Biochemist: The surface in question is a patch on an ATP-dependent DNA ligase from Paenibacillus, possibly just one domain of it. Helical residues line one side, and a strand and loops rich in greasy and acidic side chains line the other. The binder is a 68-residue minibinder that lays two of its helices, 1 and 3, across this patch.
Target sequence: MKIKNFKTIDAIILGYRTEPQFGLVLGLHFKTVRYKPVGIVEFGFRVDDKRAFLEIAKQIQTRIDKKTYWIEPMLCCQIQYLERTDQHQLRTTIFKGFLFDKDPENCYWTY
Starting binder sequence: MSESPEERRRRRRRELIRKLLRFLRRNRGATFEEFRRAFEELVEELGADEEYIDAFRPFFRAIRRRLQ

Computed backbone of the complex, before any changes:
Amino acid sequence: MKIKNFKTIDAIILGYRTEPQFGLVLGLHFKTVRYKPVGIVEFGFRVDDKRAFLEIAKQIQTRIDKKTYWIEPMLCCQIQYLERTDQHQLRTTIFKGFLFDKDPENCYWTY
Amino acid sequence: MSESPEERRRRRRRELIRKLLRFLRRNRGATFEEFRRAFEELVEELGADEEYIDAFRPFFRAIRRRLQ
Repeated sequence: MKIKNFKTIDAIILGYRTEPQFGLVLGLHFKTVRYKPVGIVEFGFRVDDKRAFLEIAKQIQTRIDKKTYWIEPMLCCQIQYLERTDQHQLRTTIFKGFLFDKDPENCYWTY
Repeated sequence: MSESPEERRRRRRRELIRKLLRFLRRNRGATFEEFRRAFEELVEELGADEEYIDAFRPFFRAIRRRLQ
């Protein structure tokens, strides 16, 4: 069995969902669009990661839209992914950890 | 236009989160002890919210795993 080559990117956490399972809505900056949603990560979390995030996230929620809890974009995370789509979405994403020291202003869609 | 007590608590909690994350961004390489001291100073500055201090426990564990 051959190990797949995952790529890594630093993304902004724009929001979260709790149903049907826990997931983070990921954002990146493009040349002309800031904080653009680029996918959802649903795997790779530790139990403590989910708990820690939810306690903070509910204090910085801005609105709820179609089961997405949007938050102030203050926190970043490291994401592994297998591929990018032509619609600028990240596929086969895996959460690798929070980046507490990453500035959300510095999370760009780069190749 | 007066702020309700509930609104004030939420505002203070958001400000604490912003300042803690800013501290970590500005102080890369900070130890957990340095982080904890900064947290205590911010809580004192912003006014204690005993209920919210306990809510930070899982967050502290996540940060501790990332700091030396």
Which residues meet at the start?

Structural biologist: On the target, the helical part includes Asp48, Asp49, Arg51, Ala52, Glu55, Ile56, Gln59 and Ile60. Beside it lie Phe98 in a strand and Glu72, Met74, Leu99, Phe100, Asp101, Lys102 and Asp103 in loops. The binder sets Ile17, Leu21, Leu24, Phe56, Pro58, Phe59, Ala62 and Ile63 against the greasier parts, while several arginines face the acidic ones. Whether each change helps or hurts binding is a computational prediction, as are the structures, and no measurement has confirmed any of it. The starting design is our first reference.

Biochemist: Trial 1 is p.Arg28Lys, in the loop after the binder's helix 1. What does swapping one positive side chain for another do?

Structural biologist: It is predicted to leave binding about the same, so the reference stays as it is. Arg28 forms a salt bridge with the target's Asp101. Lys28 is modelled with only slight contact there. Lysine keeps the positive charge, which may be why so little changes.

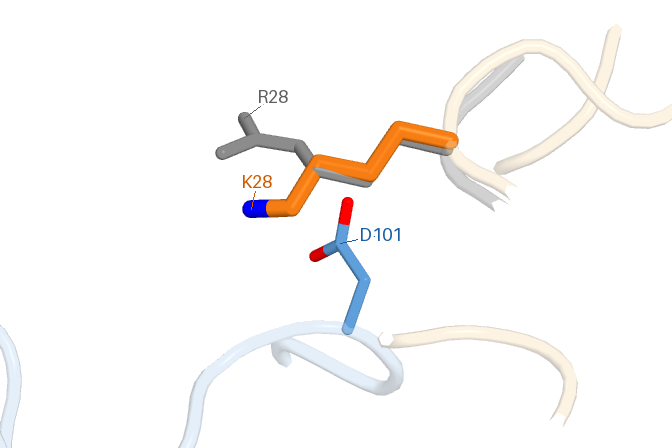
Close-up of p.Arg28Lys near the target's Asp101, with the old side chain in gray, the new one in orange and the target residue in blue. Throughout, dashed lines are the polar contacts of just the one model drawn; some don't hold up in repeat predictions, and the text doesn't count them.

Biochemist: Trial 2 combines p.Ile17Leu and p.Leu21Pro in helix 1 with p.Ala62Val and p.Ile63Leu in helix 3. How does the set fare?

Structural biologist: This set is predicted to diminish binding greatly, and the reference is kept. In the reference, Ile17 rests on the target's Ile56 and Gln59, Leu21 on Met74 and Phe100, and both Ala62 and Ile63 on Phe100. For the variant, the model settles on no reliable arrangement, so there are no new contacts to compare. Proline well inside helix 1 could disturb the helix, though nothing here separates it from the other three changes.

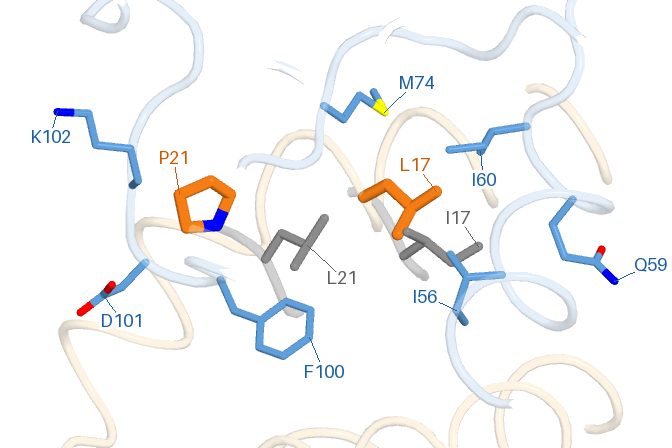
Close-up of p.Ile17Leu and p.Leu21Pro with the target's Ile56, Gln59, Ile60, Met74, Phe100, Asp101 and Lys102.

Biochemist: Trial 3 keeps to helix 3: p.Tyr52Phe, p.Ala55Gly, p.Phe56Trp and p.Ile63Leu. Does the reference change?

Structural biologist: No. The four together are expected to reduce affinity plainly. Yet the contacts look well preserved. Phe52 gains a place against the target's Gln59, where Tyr52 had no steady partner. Trp56 still covers Ile56, Leu63 still covers Phe100, and position 55 stays at the edge of Glu55. The contacts don't explain the loss, and no single change can be blamed.

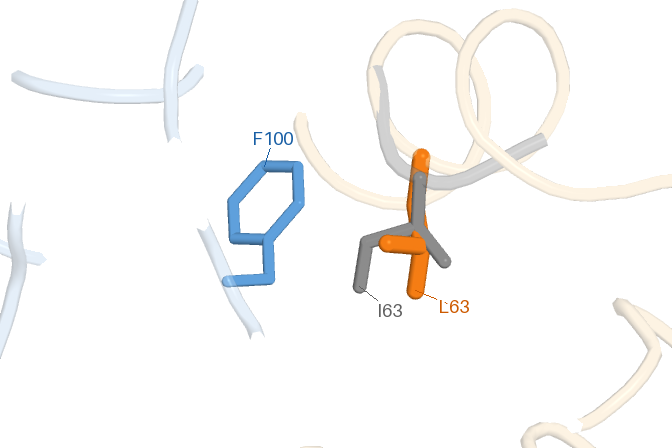
Close-up of p.Ile63Leu beside the target's Phe100.

Biochemist: Trial 4 takes p.Arg14Asp in helix 1 with p.Tyr52Thr, p.Pro58Gln and p.Phe59Leu in helix 3. What is the verdict?

Structural biologist: Binding is predicted to fall greatly, and none of these changes is carried forward. Beforehand, Arg14 lies along the target's Gln59 and Ile60, Pro58 against Arg51 and Ala52, and Phe59 between Ile56 and Phe100. With all four changes the model finds no dependable pose. The set makes helix 3 more polar at 58 and smaller at 59, which may weaken its greasy face, but the blame can't be divided, and Arg14Asp also reverses a charge.

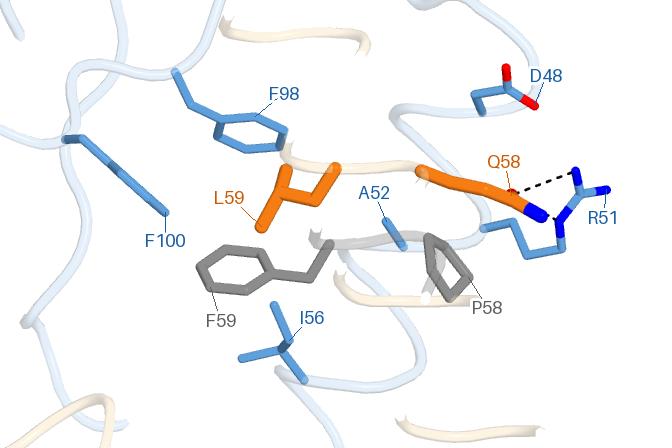
Close-up of p.Phe59Leu and p.Pro58Gln with the target's Asp48, Arg51, Ala52, Ile56, Phe98 and Phe100.

Biochemist: Trial 5 returns to the loop with p.Arg28Tyr alone. Can an aromatic ring stand in for the arginine?

Structural biologist: Not by this prediction: the change is expected to reduce affinity greatly, so Arg28 stays. Tyr28 still lies against the target's Asp101, but the salt bridge is gone. Two small gains elsewhere, a hydrogen bond from Arg14 to the backbone of Gln59 and contact between Ile17 and Ile60, don't make up for it. Since lysine is tolerated here, the positive charge is probably what matters beside Asp101.

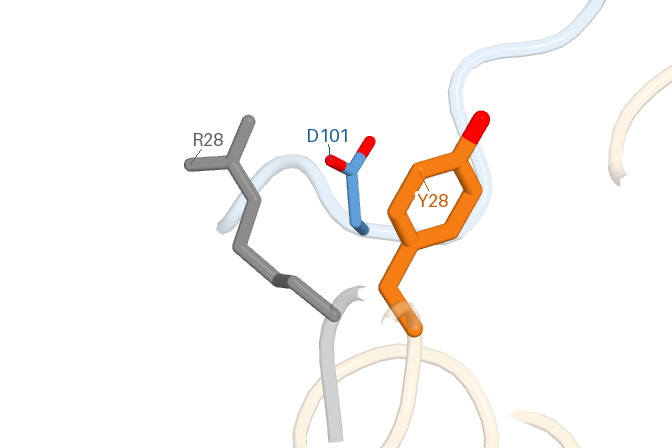
Close-up of p.Arg28Tyr near the target's Asp101.

Biochemist: Trial 6 is p.Ala62Ile in helix 3, a larger greasy side chain facing the target's Phe100. What follows?

Structural biologist: Binding is predicted to stay about level, and Ala62 remains in the reference. Ala62 touches only Phe100, whereas Ile62 also reaches Asp49, Ala52 and Phe98. Meanwhile, Pro58 loses its contact with Arg51. That loss may offset part of the gain, so extra contact alone is no guarantee of tighter predicted binding.

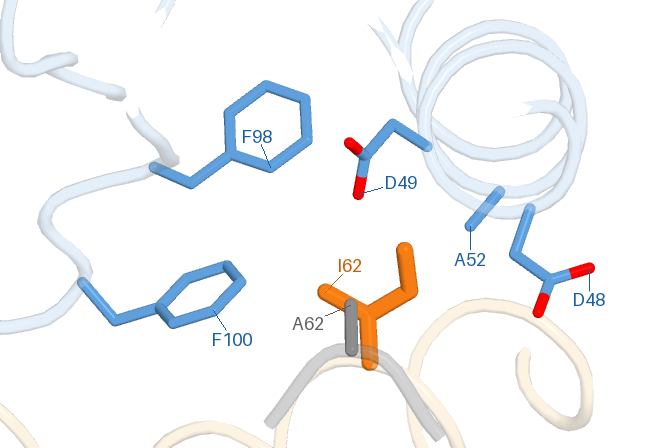
Close-up of p.Ala62Ile with the target's Asp48, Asp49, Ala52, Phe98 and Phe100.

Biochemist: Trial 7 joins p.Arg18Thr and p.Leu21Glu in helix 1, p.Arg28Lys in the loop and p.Ile63Met in helix 3. How does it compare?

Structural biologist: Far worse: the combination is predicted to diminish binding greatly, and the reference holds. Arg18 originally pairs with the target's Glu72 and covers Met74, while Leu21 sits on Met74 and Phe100. No trustworthy pose emerges for the variant. Glu21 would bring a negative charge to a greasy spot, a likely handicap, but the trial doesn't isolate it. Arg28Lys is an unlikely culprit, having made little difference alone.

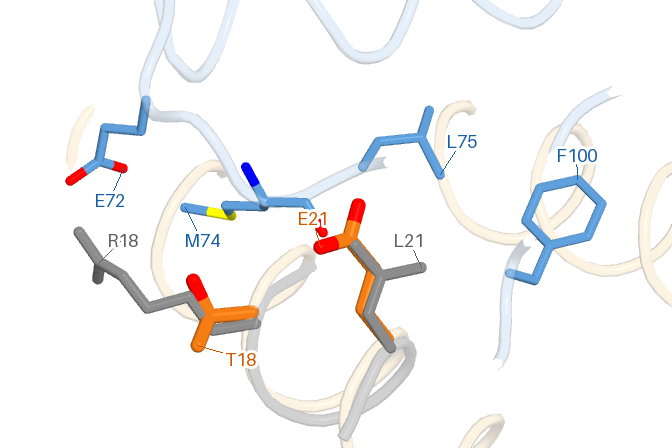
Close-up of p.Leu21Glu and p.Arg18Thr, with the variant laid onto the earlier design's pose, near the target's Glu72, Met74, Leu75 and Phe100.

Biochemist: Trial 8 is p.Ala55Thr, at the edge of the interface in helix 3. Does a slightly larger, polar side chain matter?

Structural biologist: Hardly: affinity is expected to be about unchanged, and Ala55 stays. Both Ala55 and Thr55 only graze the target's Glu55. Ile17 picks up contact with Ile60, without a visible benefit. With so little touching the target at position 55, a small effect is reasonable.

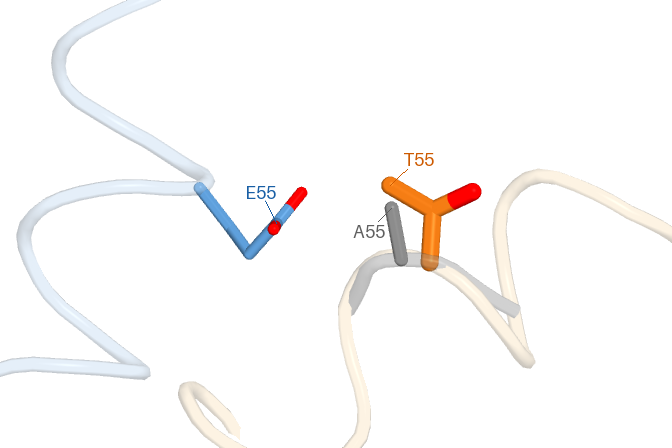
Close-up of p.Ala55Thr near the target's Glu55.

Biochemist: Trial 9 tests p.Ala55Pro at the same position. Is proline any different?

Structural biologist: The prediction is again about even, so the reference is still the starting design. Pro55 makes the same marginal contact with the target's Glu55, and Arg14 gains a hydrogen bond to the backbone of Gln59. Proline can strain a helix, but no penalty shows here. The edge position seems tolerant.

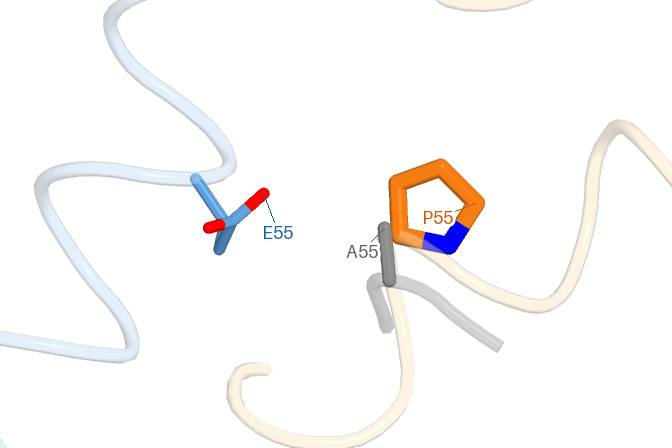
Close-up of p.Ala55Pro near the target's Glu55.

Biochemist: Trial 10 is p.Arg65Gly, near the end of helix 3. What does removing that side chain do?

Structural biologist: It is predicted to diminish binding plainly, and Arg65 is retained. Arg65 forms salt bridges with the target's Asp48 and Asp49, although it also lies close to the like-charged Arg46. Gly65 has no steady contact with the target at all. Losing the attraction to two acidic residues probably outweighs any relief from Arg46.

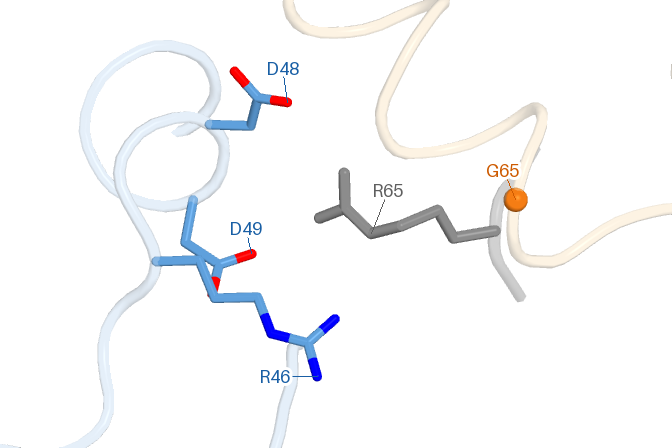
Close-up of p.Arg65Gly with the target's Arg46, Asp48 and Asp49.

Biochemist: Trial 11 moves one residue along helix 3, to p.Arg66Phe. This time an aromatic ring replaces the arginine. What happens?

Structural biologist: This change is predicted to boost binding greatly, and it becomes part of the new reference. Arg66 makes a hydrogen bond to the backbone of the target's Phe98 and rests on Phe100. Phe66 gives up that hydrogen bond but spreads over Leu99, Phe100 and Asp101, and Arg28 settles more closely on Asp101. A greasy aromatic ring likely suits Leu99 and Phe100 better than a charged side chain does.

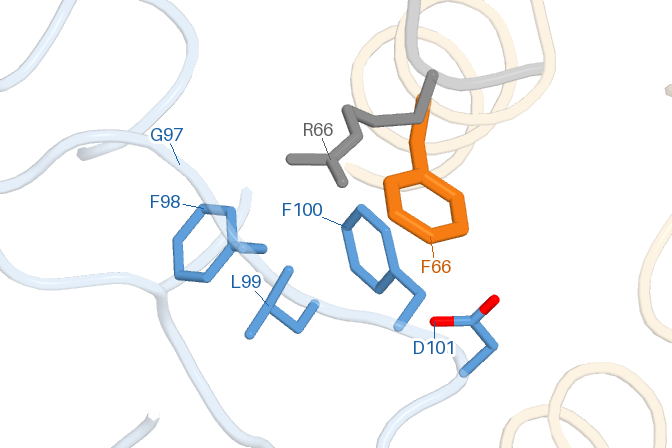
Close-up of p.Arg66Phe with the target's Gly97, Phe98, Leu99, Phe100 and Asp101.

Biochemist: Trial 12 retries p.Arg28Lys, now with Phe66 in place. Does the new background alter the answer?

Structural biologist: No, binding is predicted to be about the same as in the reference, which keeps Arg28. Lys28 holds the salt bridge with the target's Asp101 and adds a hydrogen bond to that residue's backbone, while Arg28's broader packing is lost. Either positive side chain seems to serve beside this acidic residue.

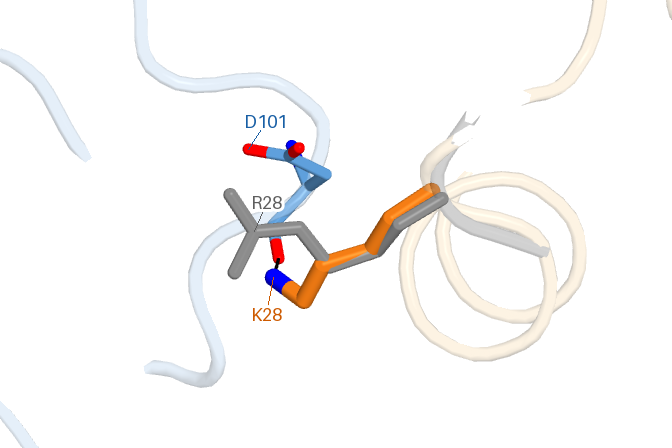
Close-up of p.Arg28Lys near the target's Asp101, in the design carrying Phe66.

Biochemist: Trial 13 is p.Arg25Tyr, late in helix 1. Could another aromatic ring add to what Phe66 does?

Structural biologist: The change is expected to reduce affinity greatly, so Arg25 stays. Arg25 lies along the target's Asp101, Lys102 and Asp103. Tyr25 abandons all three for Phe98 and Phe100, and the whole binder takes up a different pose. Losing a positive charge near two acidic residues may contribute, though the shift makes a side-by-side comparison uncertain.

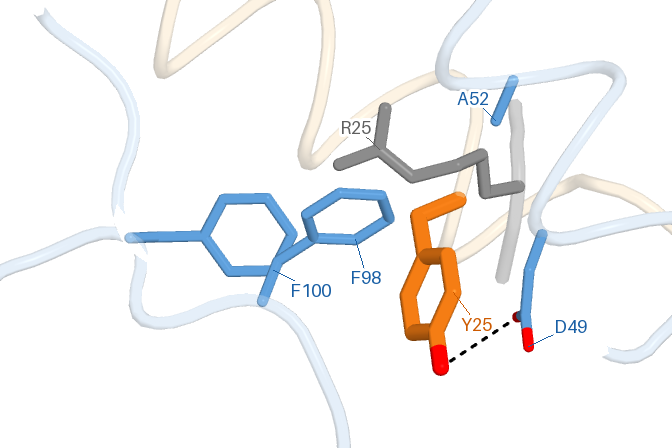
Close-up of p.Arg25Tyr, with the old binder laid onto the new pose, near the target's Asp49, Ala52, Phe98 and Phe100.

Biochemist: Trial 14 has p.Ile17Met and p.Leu24Ala in helix 1, plus p.Tyr52Arg and p.Phe59Leu in helix 3. What is predicted?

Structural biologist: A large drop in binding, and the reference is unchanged. Met17 trades the target's Ile56 for Ile60 while keeping Gln59. Ala24 keeps Phe100 but loses Asp101, Arg52 loses the contact Tyr52 now has with Gln59, and Leu59 keeps Ile56 but lets go of Phe100. Arg10 also loses its hydrogen bond to the backbone of Lys58. Some new contacts form, including Phe66 with Phe98. Smaller side chains at 24 and 59 probably cover the greasy surface less well, but the four effects can't be separated.

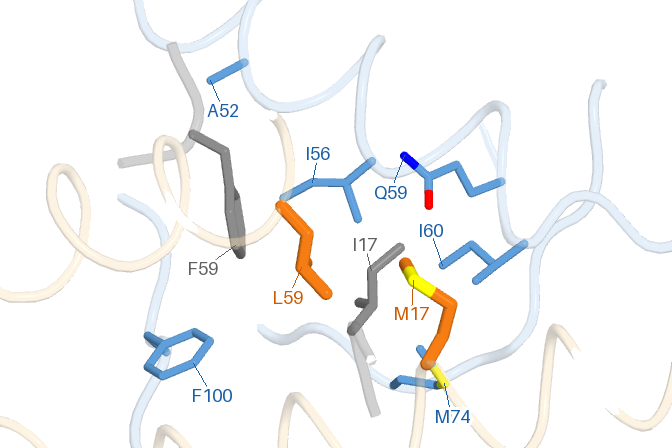
Close-up of p.Ile17Met and p.Phe59Leu with the target's Ala52, Ile56, Gln59, Ile60, Met74 and Phe100.

Biochemist: Trial 15 brings p.Leu24Phe in helix 1 together with p.Ala55Met, p.Phe56Ser and p.Phe66Leu in helix 3. Where does that leave us?

Structural biologist: With the same reference, since the set is predicted to diminish binding greatly. There, Leu24 touches the target's Phe100 and Asp101, Phe56 covers Ile56, and Phe66 spans Leu99, Phe100 and Asp101. The variant yields no pose worth reading for contacts. Putting a small, polar serine opposite Ile56 is a plausible weakness, but the trial can't tell it apart from the loss of the ring at 66 or the other two changes.

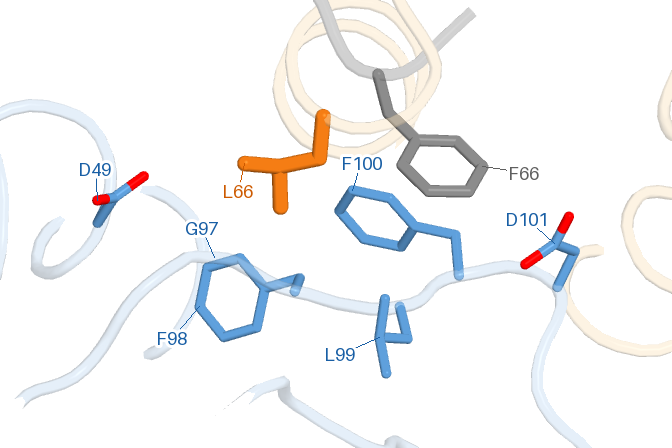
Close-up of p.Phe66Leu, with the variant laid onto the earlier design's pose, near the target's Asp49, Gly97, Phe98, Leu99, Phe100 and Asp101.

Biochemist: Trial 16 combines p.Arg18Ala in helix 1, p.Arg28Lys in the loop, and p.Ala55Val and p.Ala62Val in helix 3. How does this one come out?

Structural biologist: It is predicted to boost binding plainly, and all four changes join Phe66 in the reference. Ala18 gives up the salt bridge with the target's Glu72 but keeps Met74, and Arg14 now reaches both of those residues. Lys28 holds Asp101, and Val55 adds light contact with Gln59. Val62 extends from Phe100 to Asp48, Ala52 and Phe98. Arg13 gains a hydrogen bond to Gln59, while Tyr52 loses its contact there. Added greasy contact from Val62 may help, but the gain belongs to the set, not to any one member.

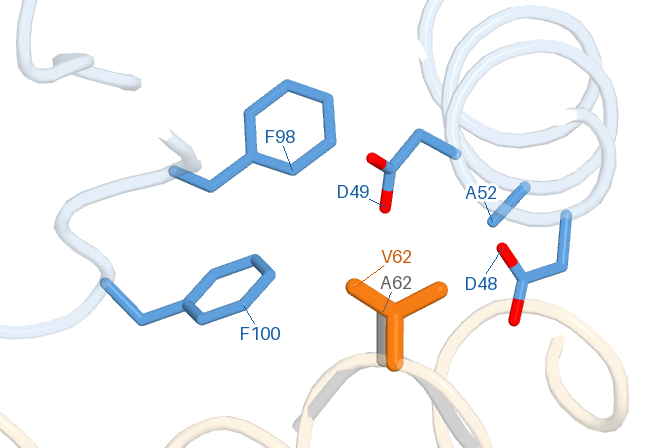
Close-up of p.Ala62Val with the target's Asp48, Asp49, Ala52, Phe98 and Phe100.

Biochemist: So which design stands as the overall best?

Structural biologist: The one from trial 16. It differs from the start by p.Arg18Ala, p.Arg28Lys, p.Ala55Val, p.Ala62Val and p.Arg66Phe, and is predicted to bind far better than the starting design.
Final binder sequence: MSESPEERRRRRRRELIAKLLRFLRRNKGATFEEFRRAFEELVEELGADEEYIDVFRPFFRVIRRFLQ

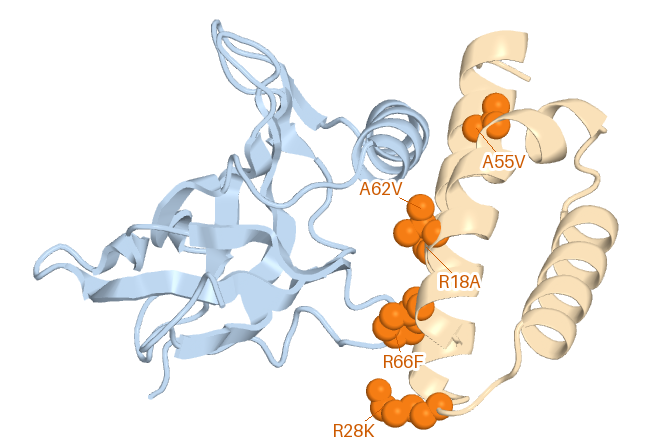
The whole final complex, with the target in pale blue, the binder in pale orange and the side chains that differ from the start as orange spheres.

Biochemist: What, then, does this target want from a binder?

Structural biologist: The predictions favor a greasy core with positive charges around it. The clearest lesson is at position 66, where phenylalanine alone far outdoes arginine against Leu99 and Phe100. Ile17, Leu21, Leu24, Phe56, Pro58, Phe59 and Ile63 support the same core against Ile56, Ala52, Met74 and Phe100. Sets that alter them fare worse, but always in combination, so the importance of each remains uncertain. It seems prudent to avoid proline or a negative charge at 21, and polar or much smaller side chains at 56, 58 and 59.

Biochemist: And the charged rim?

Structural biologist: Arg65 is favored beside Asp48 and Asp49, since glycine there costs binding. Arg25 is favored near Asp101 and Asp103, where tyrosine does badly. Position 28 wants a positive charge facing Asp101: lysine and arginine score alike, and tyrosine is much worse. Arg14 is worth keeping, as it can pair with Glu72 once Arg18 is gone, though its only replacement, aspartate, came within a failing set.

Biochemist: Which positions leave room to explore?

Structural biologist: Position 55 tolerates threonine or proline on its own. Position 62 accepts isoleucine without gain, and valine appears in both a failing set and the best design, so its own value is unsettled. Alanine at 18 is likewise acceptable in the best design but untested alone. The general caution is that a new contact doesn't ensure stronger predicted binding: it has to suit its neighbors without costing a charge pair or shifting the pose.